Nanobody design against ribosomal silencing factor RsfS

Target, ribosomal silencing factor RsfS: MNLTQQQRLVIDALEDVKAQDIKVFNTSHMTGLFDRVIIASGASNRQTRSLASSVANKAREHGLSIIAYEGEDSGEWVLVDLGDIVVHCMQPAIRQYYNLEEIWGGKPVRVKLLPQSTQPSLPSYSEDFNDGDFGDE

Starting nanobody, numbered sequentially along the chain: EVQLLESGGGLVQPGGSLRLSCAASGRYYGTYSSAWFRQAPGKERELVSEIKSDGSTNYADSVKGRFTISRDNSKNTLYLQMNSLKPEDTAVYYCNAKILSAGKEYDYWGQGTLVTVSS

Modelled complex:
């Protein structure tokens, strides 16, 4: 399962439990330990634990190992370490206090989140599809 | 478990140079800052230099212009380049990192490396 597939799996697991304020950060340039940090919030200790449990269960169902699972006792901040992706499930006040974006906030990753309406087609700023940037990517 | 391991200390003449290294091992979930401290005999430990997660740096006045802190993220290693060394720089130098683990911020310290500047 590649990084993009793992990221989608985590986001789906968080949305299944109605996570608030899901943010994804690219950390590959800042550490050699993992490639993504995903932060999401639950309104209560119970929901915060459920977010983490949902991530861990879905990861196990897809054959991913859980390297670490920390903070479940309090439920204010539960960490799930999947290896390449680290997930922080935090109550909003705890999230604000620790300000993990100070550490990781240099490169947010765009992700598709529920509930999104159908995206409008972009005829594009180019009438002949020139907006398709076919750079060497 | 996170461990910090310093190297590069030794005996050097006034005006000389040394480069200290601090290798971080283990698995951790964020670093707010990394720093070098030093403690001379009979004195309190003092901050020498700090580098924060955003790359900003801070230096004690006594070392400004002579010492340079840097890091190599790919090797999880912190450096201190020490130039124009003076006898008053003689101290044990300690690597420090403020590391985030679930719900807590921890200070981690290396064992220290001795720098002696004498003629």
């Amino acid at each position: 399962m590649n990084l993009t597939q793992q990221q989608r799996l985590v986001i789906d697991a968080l949305e299944d439990v109605k996570a608030q304020d899901i943010k994804v950060f690219n950390t590959s340039h800042m550490t050699g330990l993992f490639d993504r940090v995903i932060i999401a919030s639950g309104a209560s200790n119970r929901q915060t634990r459920s977010l983490a449990s949902s991530v861990a269960n879905k990861a196990r169902e897809h054959g991913l190992s859980i390297i670490a699972y920390e903070g479940e006792d309090s439920g204010e901040w539960v960490l799930v370490d999947l290896g390449d992706i680290v997930v922080h499930c935090m109550q909003p006040a705890i999230r604000q206090y620790y300000n993990l974006e100070e550490i990781w906030g240099g490169k947010p990753v765009r992700v598709k989140l529920l509930p999104q309406s159908t995206q409008p087609s972009l005829p594009s700023y180019s009438e002949d599809f020139n907006d398709g940037d076919f750079g060497d990517e | 478990e996170v461990q910090l391991l310093e190297s590069g200390g030794g005996l050097v003449q006034p005006g000389g140079s040394l480069r200290l290294s601090c290798a971080a091992s283990g698995r951790y979930y964020g670093t707010y800052s990394s720093a070098w401290f030093r403690q001379a005999p009979g004195k309190e430990r003092e901050l020498v230099s700090e580098i924060k997660s955003d790359g900003s740096t801070n230096y004690a006045d006594s070392v400004k212009g002579r010492f340079t802190i840097s890091r190599d993220n790919s090797k999880n290693t912190l450096y201190l380049q020490m130039n124009s060394l003076k006898p008053e720089d003689t101290a044990v130098y300690y690597c420090n990192a403020k590391i985030l683990s679930a719900g807590k911020e921890y200070d981690y310290w290396g064992q220290g490396t001795l720098v002696t500047v004498s003629s």

Every structure and outcome here is a computed prediction, and no binding was measured.

1. If the binder is changed by G30I in CDR1 and Y106D in CDR3, it is predicted to bind more strongly. Glycine only grazes target I103 and W104, whereas isoleucine packs against target W77 and L100, plausibly burying hydrophobic surface. Position 106 makes no steady contact either way. Elsewhere, binder S101 gains a hydrogen bond to target E70, binder A102 reaches target W77, and binder Y32 loses its bond to the target Y98 backbone. Neither change is tested alone, and both carry forward.

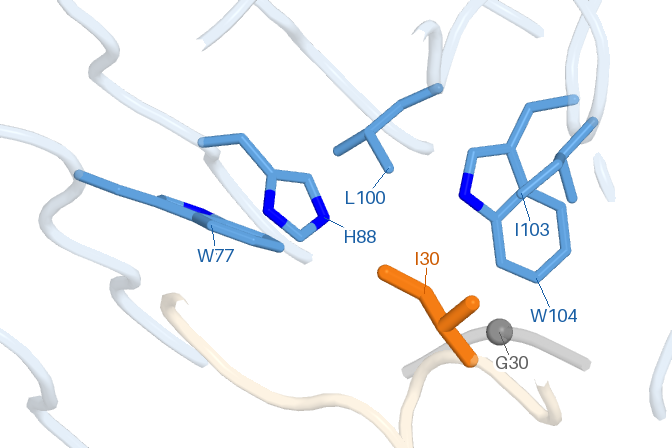
G30I near target W77, L100, I103 and W104, with the old side chain gray, the new one orange and target residues blue. In every panel, a dashed line is a polar contact in that particular model; the text counts only contacts that most of the models share.

2. Y29V in CDR1 makes for a far worse predicted binder than the best design so far. The tyrosine lies against target L79, D81 and V86 and hydrogen-bonds to D81. Valine is shorter and has no hydroxyl, which probably explains why no reliable pose emerges. Y29 stays.

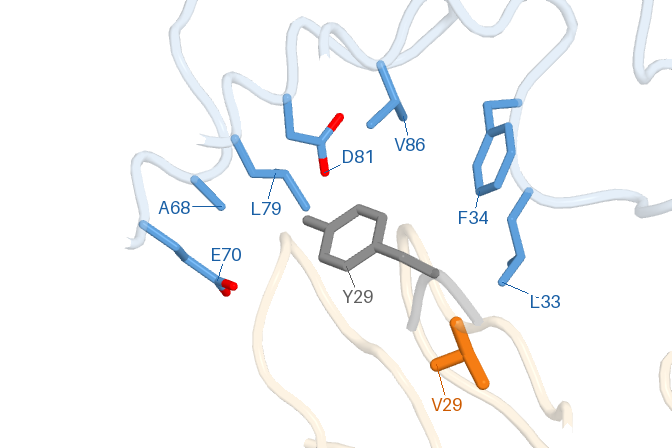
Y29V laid onto the earlier design's pose, near target L79, D81 and V86.

3. With Y29S and A102M, predicted binding is much looser, and the pair is dropped. The binder has no dependable pose. Serine keeps a hydroxyl but presumably cannot reach as tyrosine does. Methionine replaces a CDR3 alanine resting on target E70 and W77, but cannot be judged separately, since losing Y29 could account for everything.

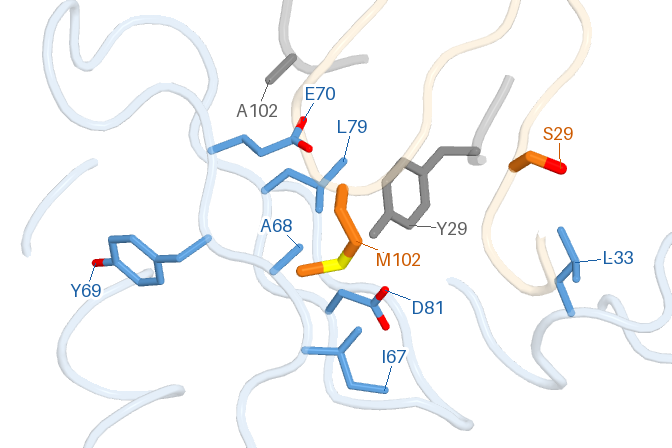
Y29S and A102M laid onto the earlier design's pose, near target E70, L79 and D81.

4. Together, G26V and I30M in CDR1 sharply decrease predicted affinity, and neither is kept. G26 only brushes target L33, while I30 sits against target W77 and L100. With no trustworthy pose, the cause is open: the loop may need glycine's backbone freedom, or flexible methionine may fit less well than branched isoleucine.

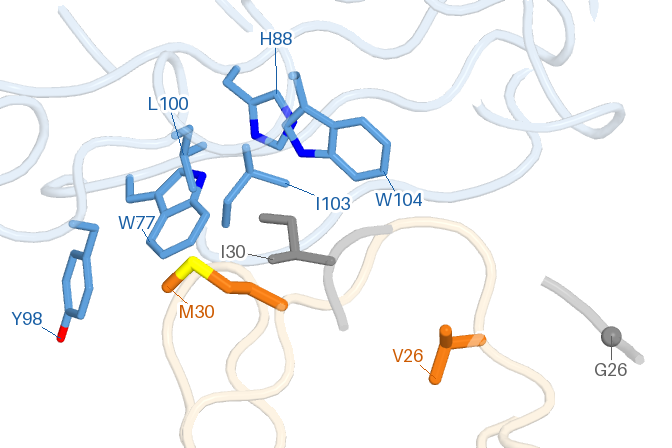
I30M and G26V, with target W77, L100, I103 and W104.

5. If the binder takes G26Y and L100F, it is expected to bind far less strongly, so both are discarded. Binder L100, in CDR3, packs against target W77 and Y98, and the variant cannot be placed with confidence. Phenylalanine may crowd those rings, though replacing G26, as in round 4, is an equally plausible cause.

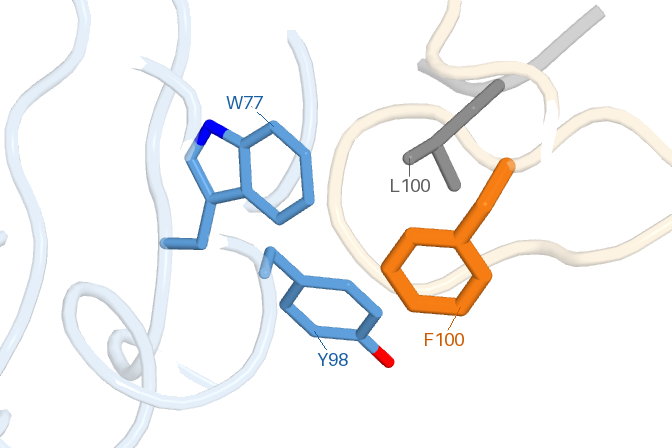
L100F beside target W77 and Y98.

6. I30G with A102G makes for a worse binder in the prediction, and the pair is set aside. Position 30 gives up target W77 and L100 and merely grazes W104. Position 102 trades packing on target E70 and W77 for a backbone hydrogen bond to E70. That bond, and a new one from the binder Y29 backbone to target W104, apparently cannot repay the lost packing.

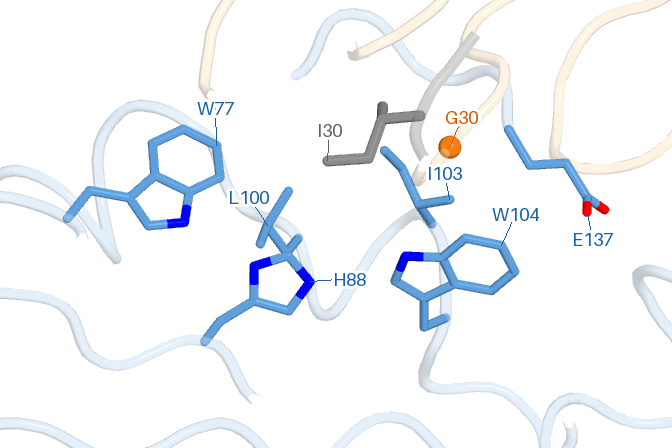
I30G near target W77, L100, I103 and W104.

7. With Y28F in CDR1 and A102L, predicted binding is tighter, and this becomes the best design so far. Either ring at position 28 rests on target L33. Leucine keeps alanine's contacts with target E70 and W77 and extends to L79, although binder S101 loses its hydrogen bond to E70. Fuller hydrophobic packing is a likely reason, but the two changes share the credit.

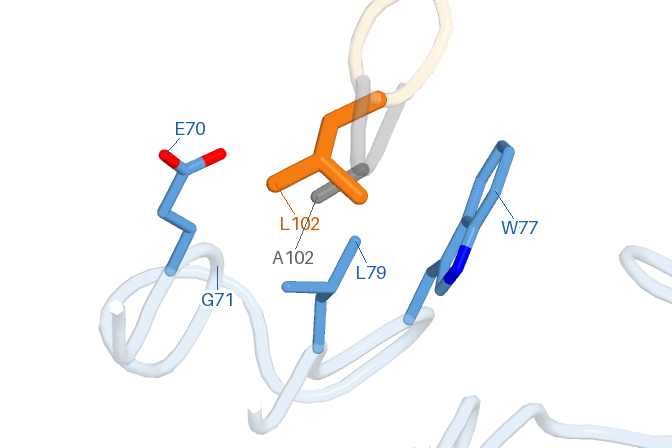
A102L among target E70, G71, W77 and L79.

8. In CDR2, S53A leaves predicted affinity about the same and is not adopted. Serine skims target M30 and I103, while alanine packs against I103. Binder framework residue N73 meanwhile loses its contact with target H29. These small shifts may cancel, or may simply matter little.

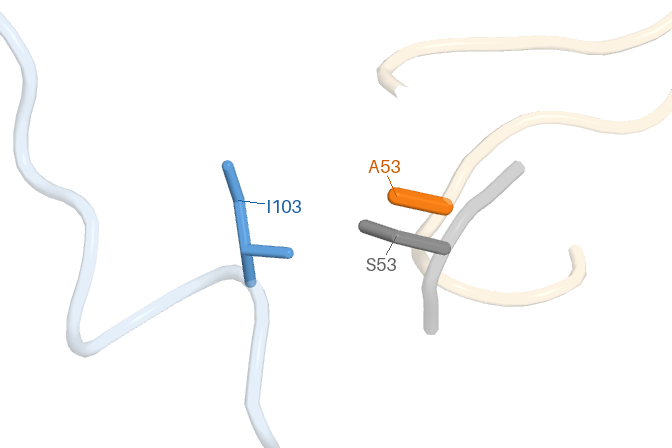
S53A next to target I103.

9. If F28Y and L102G are introduced, the binder is predicted to hold the target far less strongly, so neither stays. Position 28 still packs on target L33. Glycine barely reaches target E70, W77 and L79, which leucine covered, and binder N73 loses target H29. Since F28Y only restores the starting residue, losing the leucine side chain looks the likelier cause.

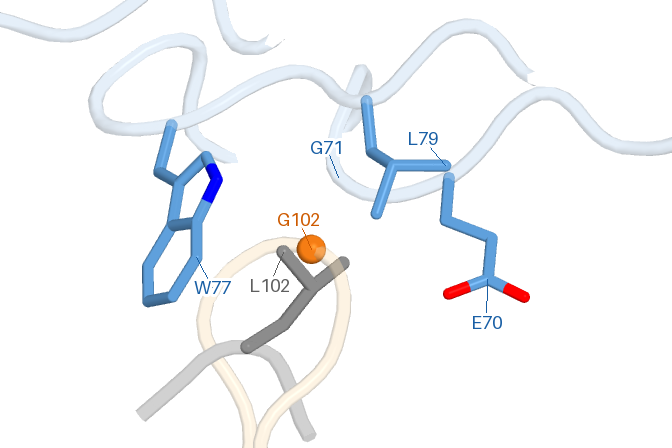
L102G with target E70, G71, W77 and L79.

10. R27A with Y29H makes for a much worse predicted binder, and both are rejected. In CDR1, R27 forms a salt bridge with target D81, hydrogen-bonds to the backbone of target L33 and G83, and lies against target I67. Alanine can make none of those polar bonds, and histidine is shorter than tyrosine. Disturbing both partners of D81 may be why no credible pose remains.

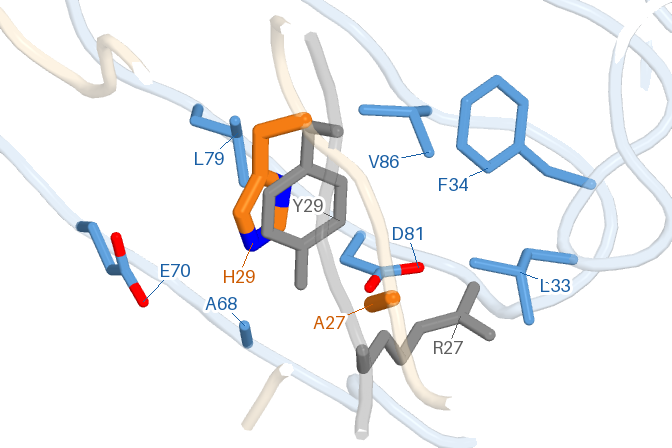
Y29H and R27A, with target L33, L79, D81 and V86.

11. With F28L and L100S, the binder is expected to be looser than the best design so far, which stands. Leucine at position 28 still packs on target L33, but serine at binder position 100 has no steady contact. Leaving the aromatic surfaces of target W77 and Y98 uncovered is the more visible cost, though F28L may contribute.

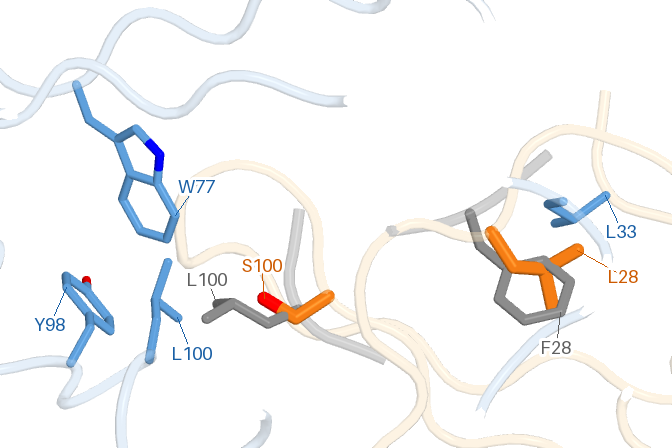
F28L and L100S, with target L33, W77, Y98 and L100.

12. Within CDR1, I30W and Y32W greatly decrease predicted affinity and are not retained. W30 packs on target I103 and W104 but loses isoleucine's hold on target W77 and L100. Y32 rested on target I103, whereas W32 only brushes target Y98. Binder N73 and N76 also lose contacts with target H29 and G32, suggesting that the bulky rings shift the whole binder.

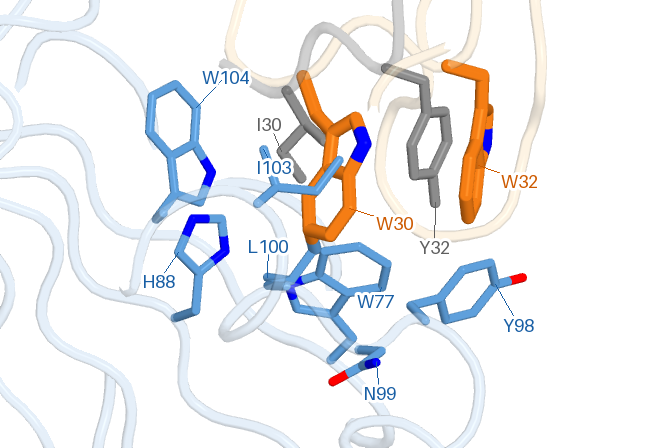
I30W and Y32W, with target W77, Y98, L100, I103 and W104.

13. If the binder is changed by R27K and L102R, it is predicted to bind less strongly, so the pair is left behind. Lysine keeps the salt bridge to target D81 and the bond to the target L33 backbone, and packs on L33, but loses target G83 and I67. Arginine's forked end probably serves more partners at once. R102 packs on target E70 without forming a salt bridge, and gives up target W77 and L79. Either loss could matter.

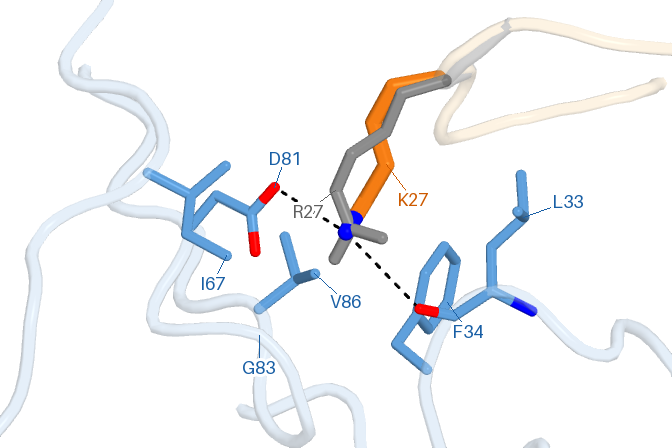
R27K near target L33, I67, D81 and G83.

14. S101R in CDR3 makes for a better predicted binder and is carried forward. Serine has no steady contact at this stage, while the long, positive arginine forms a salt bridge with target E70. That pairing probably outweighs the lost contacts of binder N73 with target H29 and binder N76 with target G32. Unlike round 13, the charge arrives with binder L102 still in place.

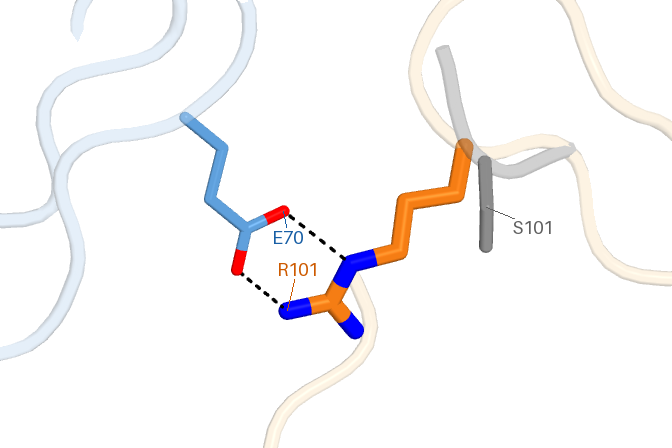
S101R beside target E70.

15. With R27I and Y32K, predicted binding is far looser, and the best design so far is unchanged. No convincing pose is found. Isoleucine cannot pair with target D81 or reproduce arginine's bonds to the target backbone, and lysine puts a charge where tyrosine covered hydrophobic target I103. Either could be responsible.

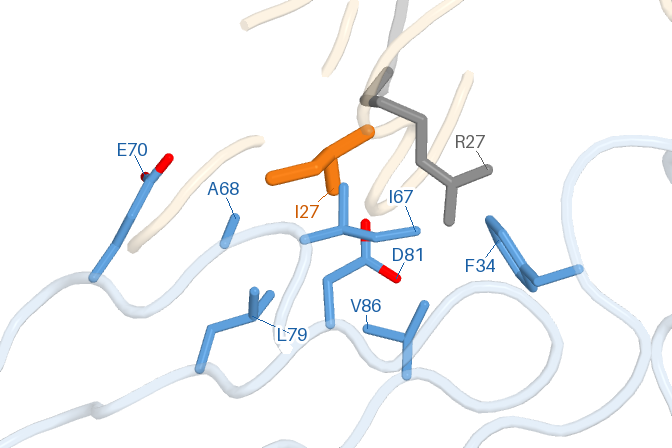
R27I with target F34, I67, D81 and V86.

16. Within the binder, R27S and L100N steeply decrease predicted affinity and are not kept. Serine is uncharged and much shorter than the arginine that reaches target D81. Polar asparagine is a poor substitute for leucine against target W77 and Y98. The pose is again too uncertain to divide the blame.

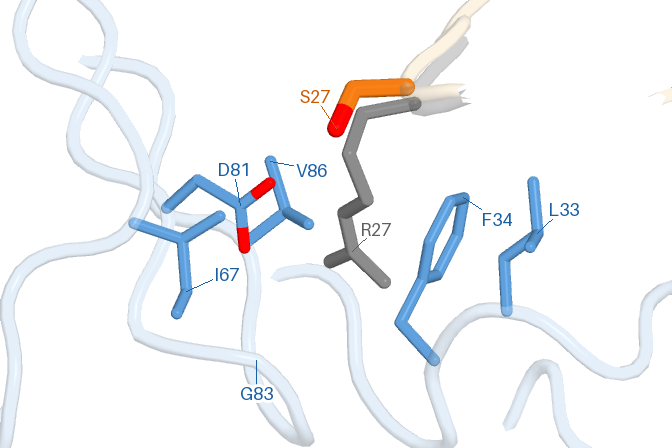
R27S near target L33, D81 and G83.

The best design overall comes from round 14. It carries Y28F, G30I, S101R, A102L and Y106D, has a confidently modelled interface, and is predicted to bind far better than the start.

Final sequence: EVQLLESGGGLVQPGGSLRLSCAASGRFYITYSSAWFRQAPGKERELVSEIKSDGSTNYADSVKGRFTISRDNSKNTLYLQMNSLKPEDTAVYYCNAKILRLGKEDDYWGQGTLVTVSS

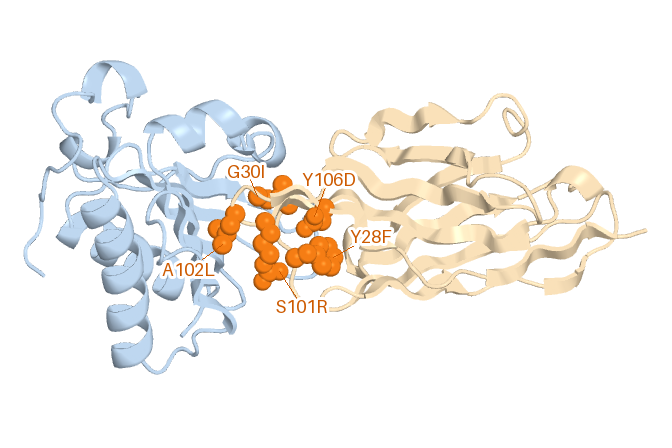
The whole final complex, with the target pale blue, the binder pale orange and side chains that differ from the start as orange spheres.

For this target, the predictions favor a binder that pairs with two acidic residues and covers the hydrophobic surface around them. Target D81 suits arginine at binder position 27, which also bonds to the target backbone, and tyrosine at 29, which also covers target F34, L79 and V86. Target E70 suits arginine at binder position 101.

Around target W77, the predictions favor medium-sized aliphatic side chains: isoleucine at binder position 30 and leucine at 100 and 102. Binder F28 covers target L33, Y32 covers target I103, and the G103 backbone bonds to target Y98. Framework N73 and N76 add contacts along the target loop from M30 to G32.

The predictions argue against replacing binder R27 or Y29, putting glycine at 30 or 102, adding bulk at 26, 30, 32 or 100, and placing polar side chains at 100 or 102. Most of these warnings come from paired changes, so they are less certain than the lessons of Y29V and S101R, each tested alone.